Biochemist: The target is a MoaD/ThiS family protein from Desulfovibrio, possibly a single domain of it: MVASTIPCLTFRGTPGLAAGFLPLLREGVRLSAPSGLTLRQVMKQILGMAPDYVTDRVLTVFLNGSPVDDIDQVRVREGSEIGLGAAMPGLAGISMRRGSPIKAFREAIAARPEAQTGAAGDAALTVKLFNLVADEAGPEVLRRGVGLSASRLAAFLAGREDGFWGKIRGLEADGLAVSSTALLHGLSQAQDRGVTLSVIEE

The starting design is a 73-residue minibinder: NELKREAEYLEEYLDMMQSYFRKIIEKQEEVFGGEPSEDMKAFIKEFKKEEALLKERIKTLKKKEEEEEEEKQ

This is the structural model for those sequences.
């Protein structure tokens, strides 16, 4: 067997290509970050979000399934799951928001403040983007690169229609040009191995 | 495919709402073991109404998607 490294797959194409990949971001993708970053630091440093975007648009924040009120007081560690979205409508959506006026109804499940840990190194995170946050921030997250299993990417690609494929102008695996047929075959052979996916619009 | 994409988005939102709500109910039972407060009962009732409306919205979008596919034949 040749050396088993995580392949870096790059899709290059016309504007709108990244939007075709957004379903992957809603299901969740893997990202690496220094262990112990606050959620604000993850959004800015890892996801590339502008400070005002974080403050004004990312109003629905979950850490490990718990609603978050203060993104400066909760931190990520190995295996953290993060959900990020804009405000959602209705009573349910209002109760989920950071600093909700009705947070009392979900106070018992809210993410608790965490003291800084001494843990070193990087943490593997799962990040999900919802609603307008997926649409607005997703393309930059995809440009920076995301991790997912080869089998999940293969299944996603198998479900894409001609409009999706028509936007693609180049495919690379570890910097080497590949055909879509070779890429799909390679993904089918990789099964549960991880890949890094990057999407670049030109 | 606009209808298909919207339905998929709403289904993921529905899953999130249901998981979130389940956590609230489980924690309420764990901490108190008995009847929720009147305010919590009202919150639960309104949440369930919103969940039902979201389910109906998803069903409607899927029906419209099916009708559009049939019209293309």
């Amino acid at each position: 067997m040749v050396a088993s490294t995580i392949p870096c797959l790059t899709f290059r194409g016309t504007p709108g290509l990244a939007a075709g990949f957004l379903p992957l971001l809603r299901e969740g993708v893997r990202l690496s970050a220094p262990s112990g970053l606050t959620l604000r630091q993850v959004m800015k440093q890892i996801l590339g979000m502008a400070p005002d975007y974080v403050t004004d648009r990312v109003l629905t924040v979950f850490l490990n399934g718990s609603p978050v009120d203060d993104i400066d007081q909760v931190r990520v560690r190995e295996g953290s799951e993060i959900g990020l979205g804009a405000a959602m409508p209705g009573l349910a959506g209002i109760s989920m928001r950071r600093g909700s006026p009705i947070k009392a109804f979900r106070e018992a499940i809210a993410a608790r403040p965490e003291a800084q840990t001494g843990a070193a190194g990087d943490a593997a995170l799962t990040v999900k983007l919802f609603n307008l946050v997926a649409d607005e921030a997703g393309p930059e997250v995809l440009r920076r690169g995301v991790g997912l299993s080869a089998s999940r990417l293969a299944a996603f690609l198998a479900g894409r229609e001609d409009g999706f494929w028509g936007k693609i102008r180049g495919l690379e695996a570890d910097g080497l040009a590949v055909s879509s047929t070779a890429l799909l075959h390679g993904l089918s052979q990789a099964q549960d191995r991880g890949v890094t996916l990057s999407v670049i619009e030109e | 495919n606009e209808l298909k994409r919207e339905a998929e988005y709403l289904e993921e939102y529905l899953d999130m709402m249901q998981s979130y709500f389940r956590k609230i109910i489980e924690k309420q039972e764990e901490v108190f073991g008995g009847e929720p407060s009147e305010d919590m009962k009202a919150f639960i009732k309104e949440f369930k109404k919103e969940e039902a409306l979201l389910k109906e919205r998803i069903k409607t979008l899927k029906k419209k998607e099916e009708e559009e596919e049939e019209e293309k034949q």

What is the site like?

Structural biologist: Two binder helices lie against it. The first runs from the target's Arg26 and Asn131, over the strand residues Phe62 and Phe130, to Ile109. The second covers the target's helical Leu91, Ala92 and Phe105. All structures and binding outcomes here are computed, with nothing measured.

Biochemist: What does tyrosine in place of Met17, in the binder's first helix, do?

Structural biologist: Computed binding goes down sharply. Methionine rests against the target's Ala92, and the variant has no reliable predicted placement. A rigid ring may not fit where a flexible chain does.

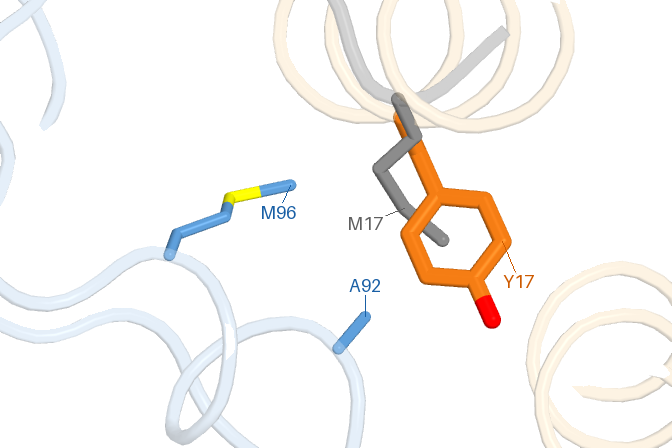
Tyrosine in place of Met17 near the target's Ala92 and Met96, with the old side chain gray, the new one orange and target residues blue. The close-ups each come from a single predicted structure, whose polar contacts are dashed; a bond that most other predictions lack is treated as absent in the text.

Biochemist: And aspartate in place of Tyr20, a turn further along?

Structural biologist: The calculation strongly disfavors it. Tyrosine sits among the target's Phe62, Pro67, Met96, Arg106 and Ile109, and hydrogen-bonds to Ser95. The variant cannot be placed with confidence, plausibly because a short, charged group suits this largely nonpolar pocket poorly.

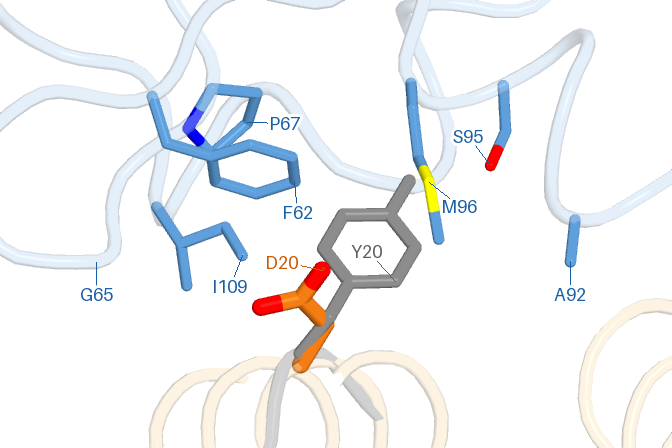
Aspartate in place of Tyr20, laid onto the earlier design's pose, near the target's Phe62, Pro67, Ser95 and Met96.

Biochemist: What about tyrosine in place of Ile24, also in the first helix?

Structural biologist: That is predicted to be harmful. Isoleucine touches the target's Arg106 and Ile109, whereas tyrosine keeps only Arg106. The binder's Met40 also loses the target's Phe105, so the larger ring may disturb nearby packing.

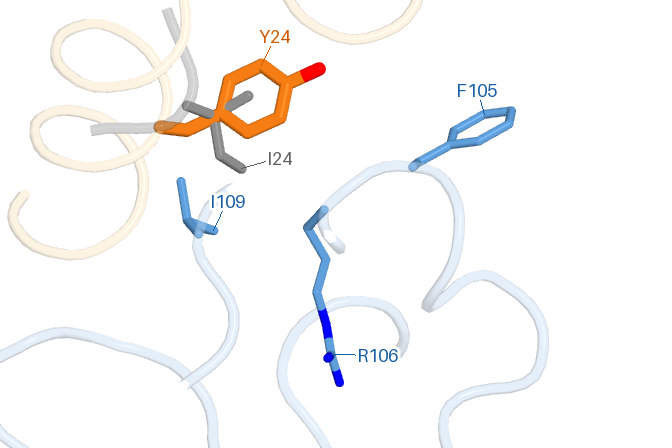
Tyrosine in place of Ile24, beside the target's Phe105, Arg106 and Ile109.

Biochemist: How does leucine in place of Met16, on that same helix, fare?

Structural biologist: Computed binding goes up, and this becomes the working design. Methionine contacts the target's Phe62, Met88 and Phe130; leucine keeps Phe62 and trades the others for Met96. The binder's Tyr9 also comes against the target's Asp135. A branched, less flexible side chain may settle more easily into this hydrophobic patch.

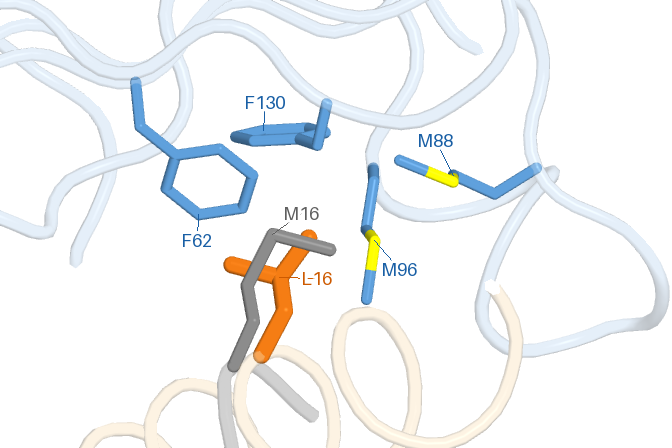
Leucine in place of Met16, among the target's Phe62, Met88, Met96 and Phe130.

Biochemist: In the binder's second helix, what about tyrosine in place of Phe43?

Structural biologist: It is disfavored by the calculation. Either ring meets the target's Leu91, Ser95 and Phe105, and tyrosine adds a hydrogen bond to Ser95. That bond may not repay the cost of stripping water from the hydroxyl.

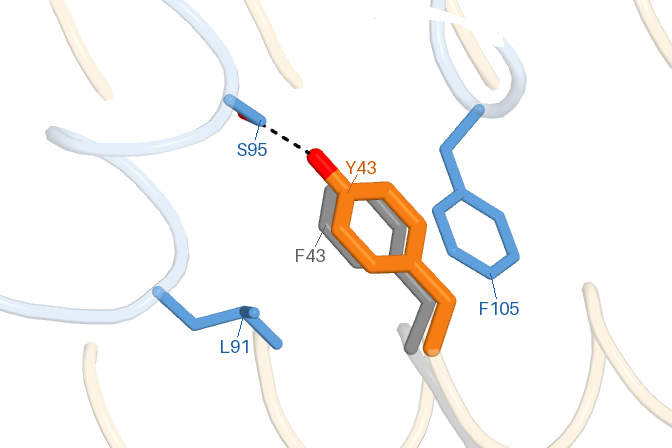
Tyrosine in place of Phe43, against the target's Leu91, Ser95 and Phe105.

Biochemist: And phenylalanine in place of the binder's Tyr20?

Structural biologist: Computed binding goes down. The ring keeps its neighbors and still touches the target's Ser95, but cannot hydrogen-bond to it, which suggests the hydroxyl is useful here. Farther off, the binder's Arg5 loses a salt bridge to the target's Asp135.

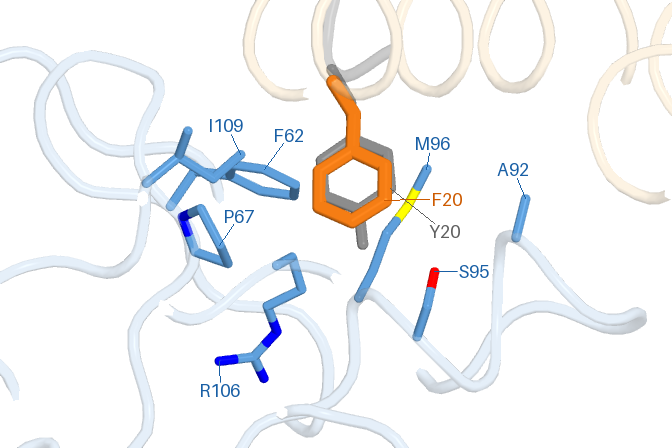
Phenylalanine in place of Tyr20, among the target's Phe62, Pro67, Ser95, Met96 and Ile109.

Biochemist: What follows from asparagine in place of Glu50, in the second helix?

Structural biologist: It is predicted to be very harmful. Glutamate lies against the target's Gly90 and Leu91 and hydrogen-bonds to the backbone of Leu91 and Ala92. Those residues begin a helix, where exposed amide groups typically welcome a negative charge. The variant's position on the target is uncertain, but asparagine probably lacks both the reach and the charge.

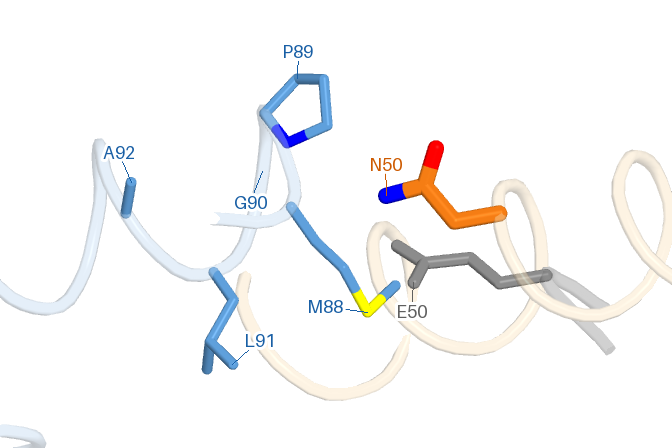
Asparagine in place of Glu50, near the target's Gly90, Leu91 and Ala92.

Biochemist: Back in the first helix, how about glutamine in place of Tyr13?

Structural biologist: The calculation disfavors it. In the working design, tyrosine touches the target's Met88, Pro89 and Met96 and hydrogen-bonds to the backbone of Pro89 and Gly93. Glutamine retains only the Met88 and Pro89 contacts, so it seems too small to bridge this loop and helix. The binder's Tyr20 also loses the target's Pro67, and its Lys23 loses a hydrogen bond to the target's Asn64 backbone.

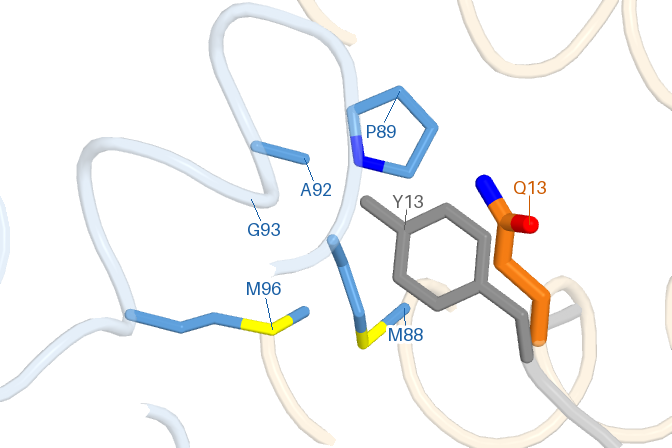
Glutamine in place of Tyr13, near the target's Met88, Pro89, Gly93 and Met96.

Biochemist: And aspartate in place of its neighbor, Glu12?

Structural biologist: That is predicted to be helpful, so the working design now carries Asp12 alongside Leu16. Both acids form a salt bridge with the target's Arg26. Aspartate gives up a hydrogen bond to the target's Asn131 backbone and gains contact with Phe130. Perhaps the shorter chain holds the same charge pair with less flexibility to lose.

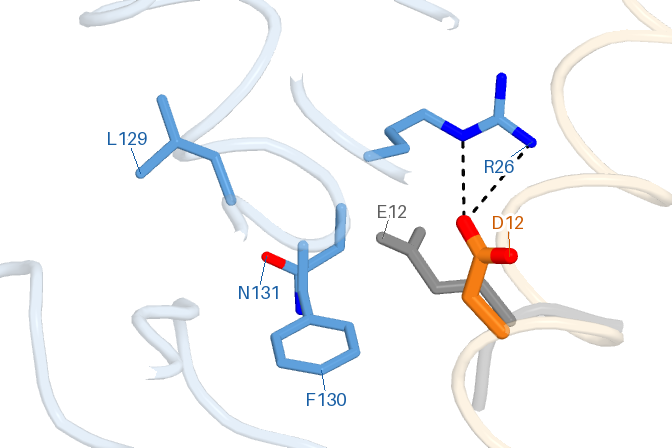
Aspartate in place of Glu12, beside the target's Arg26, Phe130 and Asn131.

Biochemist: With Asp12 present, what does asparagine in place of Glu50 do?

Structural biologist: Computed binding goes down steeply, and again no trustworthy arrangement emerges. Glutamate's hydrogen bonds to the target's Leu91 and Ala92 backbone appear to matter in this background too.

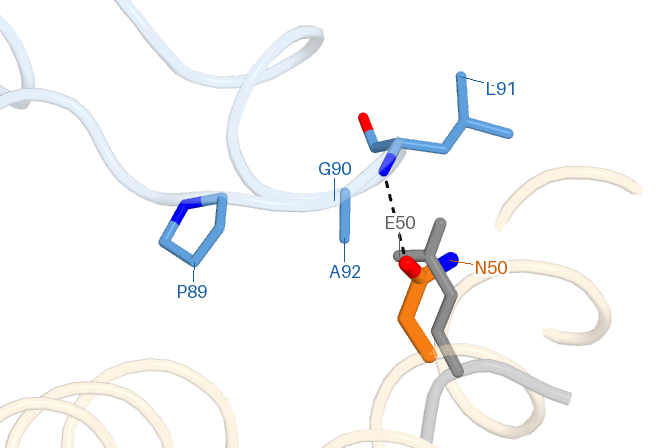
Asparagine in place of Glu50, by the target's Pro89, Gly90, Leu91 and Ala92.

Biochemist: What about phenylalanine in place of Tyr20 in this working design?

Structural biologist: Here it is strongly disfavored by the calculation. The ring stays put, but hydrogen bonding to the target's Ser95 side chain and backbone disappears. The binder's Leu16 gains the target's Met88, while its Tyr9, Tyr13 and Lys23 lose contacts with the target's Asp135, Met96 and Asn64, respectively. The missing hydroxyl may affect how the whole helix sits.

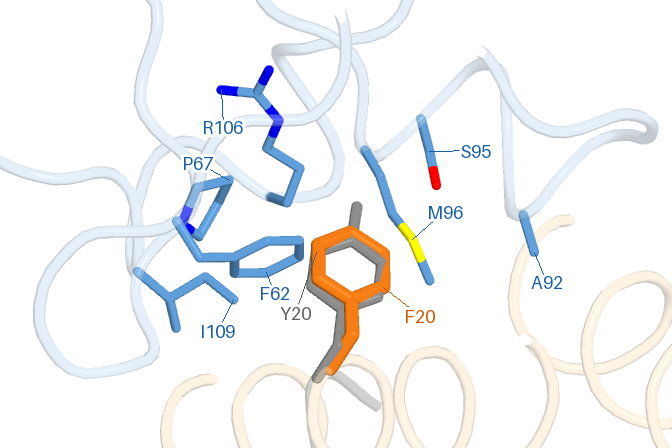
Phenylalanine in place of Tyr20, with the target's Phe62, Ser95, Met96, Arg106 and Ile109.

Biochemist: And tyrosine in place of Phe43, on the same background?

Structural biologist: The substitution is predicted to be very harmful. It again keeps the ring contacts and adds a hydrogen bond to the target's Ser95, while the binder's Leu16 shifts from the target's Phe130 to Met88. These contacts don't explain so large a drop.

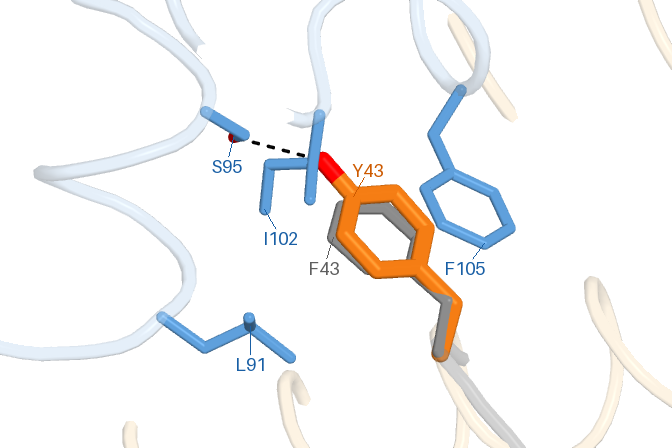
Tyrosine in place of Phe43, near the target's Leu91, Ser95, Ile102 and Phe105.

Biochemist: How does histidine in place of the binder's Tyr20 compare?

Structural biologist: Computed binding goes down a long way. Histidine still hydrogen-bonds to the target's Ser95 and touches Pro67, Met96 and Arg106, but loses Phe62, Ile109 and the bond to Ser95's backbone. The binder's Tyr9 also lets go of the target's Arg26 and Asp135. Taken with aspartate and phenylalanine, this suggests the pocket needs both a large ring and a well-placed polar tip.

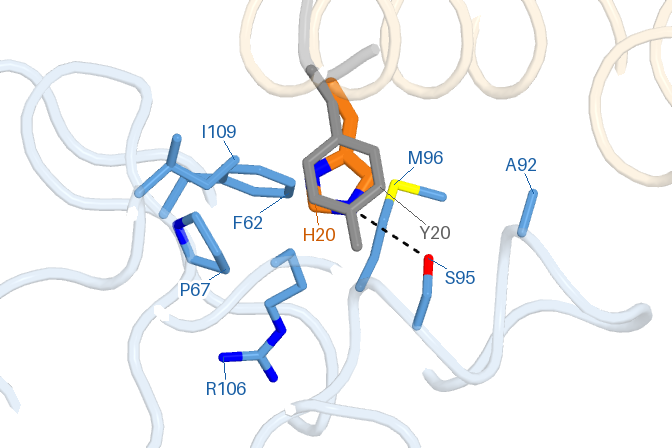
Histidine in place of Tyr20, among the target's Phe62, Pro67, Ser95, Met96 and Ile109.

Biochemist: What about alanine in place of Asp39, in the second helix?

Structural biologist: It is predicted to be harmless, with no clear gain, so Asp39 stays. Both residues touch the target's Phe105, and that contact apparently needs no carboxylate.

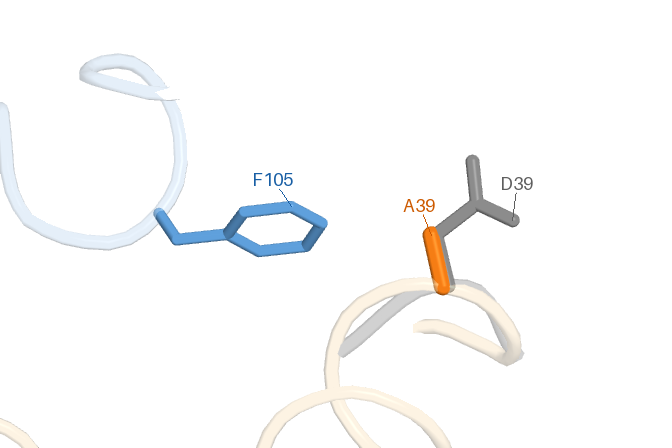
Alanine in place of Asp39, next to the target's Phe105.

Biochemist: And histidine in place of Tyr9, in the first helix?

Structural biologist: Computed binding is essentially unchanged, and the working design keeps Tyr9. Tyrosine lies against the target's Arg26, Asn131 and Asp135, hydrogen-bonding to Asp135. Histidine keeps that bond and the Asn131 contact, and meets Arg26 through a hydrogen bond instead. Either polar ring seems to suit these polar surroundings.

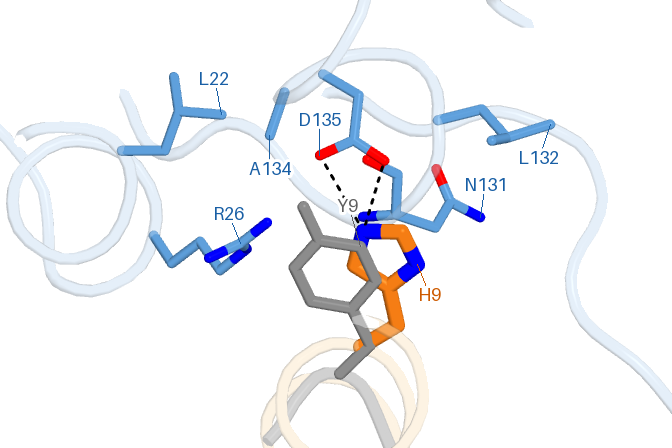
Histidine in place of Tyr9, near the target's Arg26, Asn131 and Asp135.

Biochemist: Which design comes out best overall?

Structural biologist: The one with leucine in place of Met16 and aspartate in place of Glu12. Its predicted binding is far better than the starting design's, and its interface is modelled with confidence. Its sequence is: NELKREAEYLEDYLDLMQSYFRKIIEKQEEVFGGEPSEDMKAFIKEFKKEEALLKERIKTLKKKEEEEEEEKQ

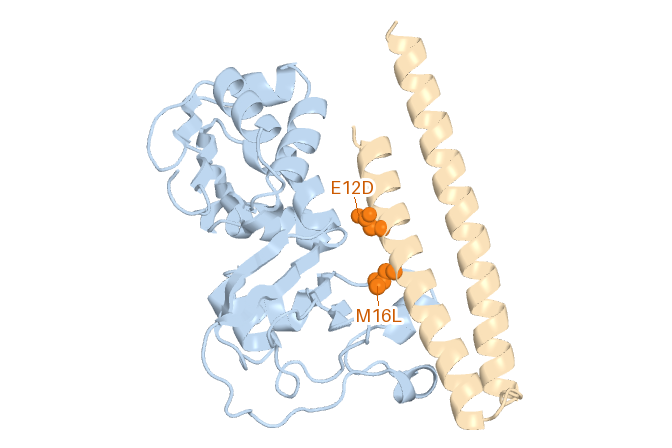
The whole final complex, with the target pale blue, the binder pale orange and the changed side chains, Asp12 and Leu16, as orange spheres.

Biochemist: So what does this target want from a binder?

Structural biologist: The predictions favor a hydrophobic core with precisely placed polar groups. On the binder's first helix, that means Tyr20 filling the pocket by the target's Phe62 and bonding to Ser95, Tyr13 reaching the target's Pro89 and Gly93 backbone, and aliphatic side chains at Leu16, Met17 and Ile24. A short acid, Asp12, is favored opposite the target's Arg26. On the second helix, they favor Phe43's plain aromatic ring and Glu50's long acidic chain, which reaches the target's Leu91 and Ala92 backbone. Binder position 9 tolerates histidine, and 39 tolerates alanine.

They argue against tyrosine at binder positions 17, 24 and 43, glutamine at 13, asparagine at 50, and any loss of Tyr20's ring size or hydroxyl. An added hydrogen bond alone does not assure better predicted binding.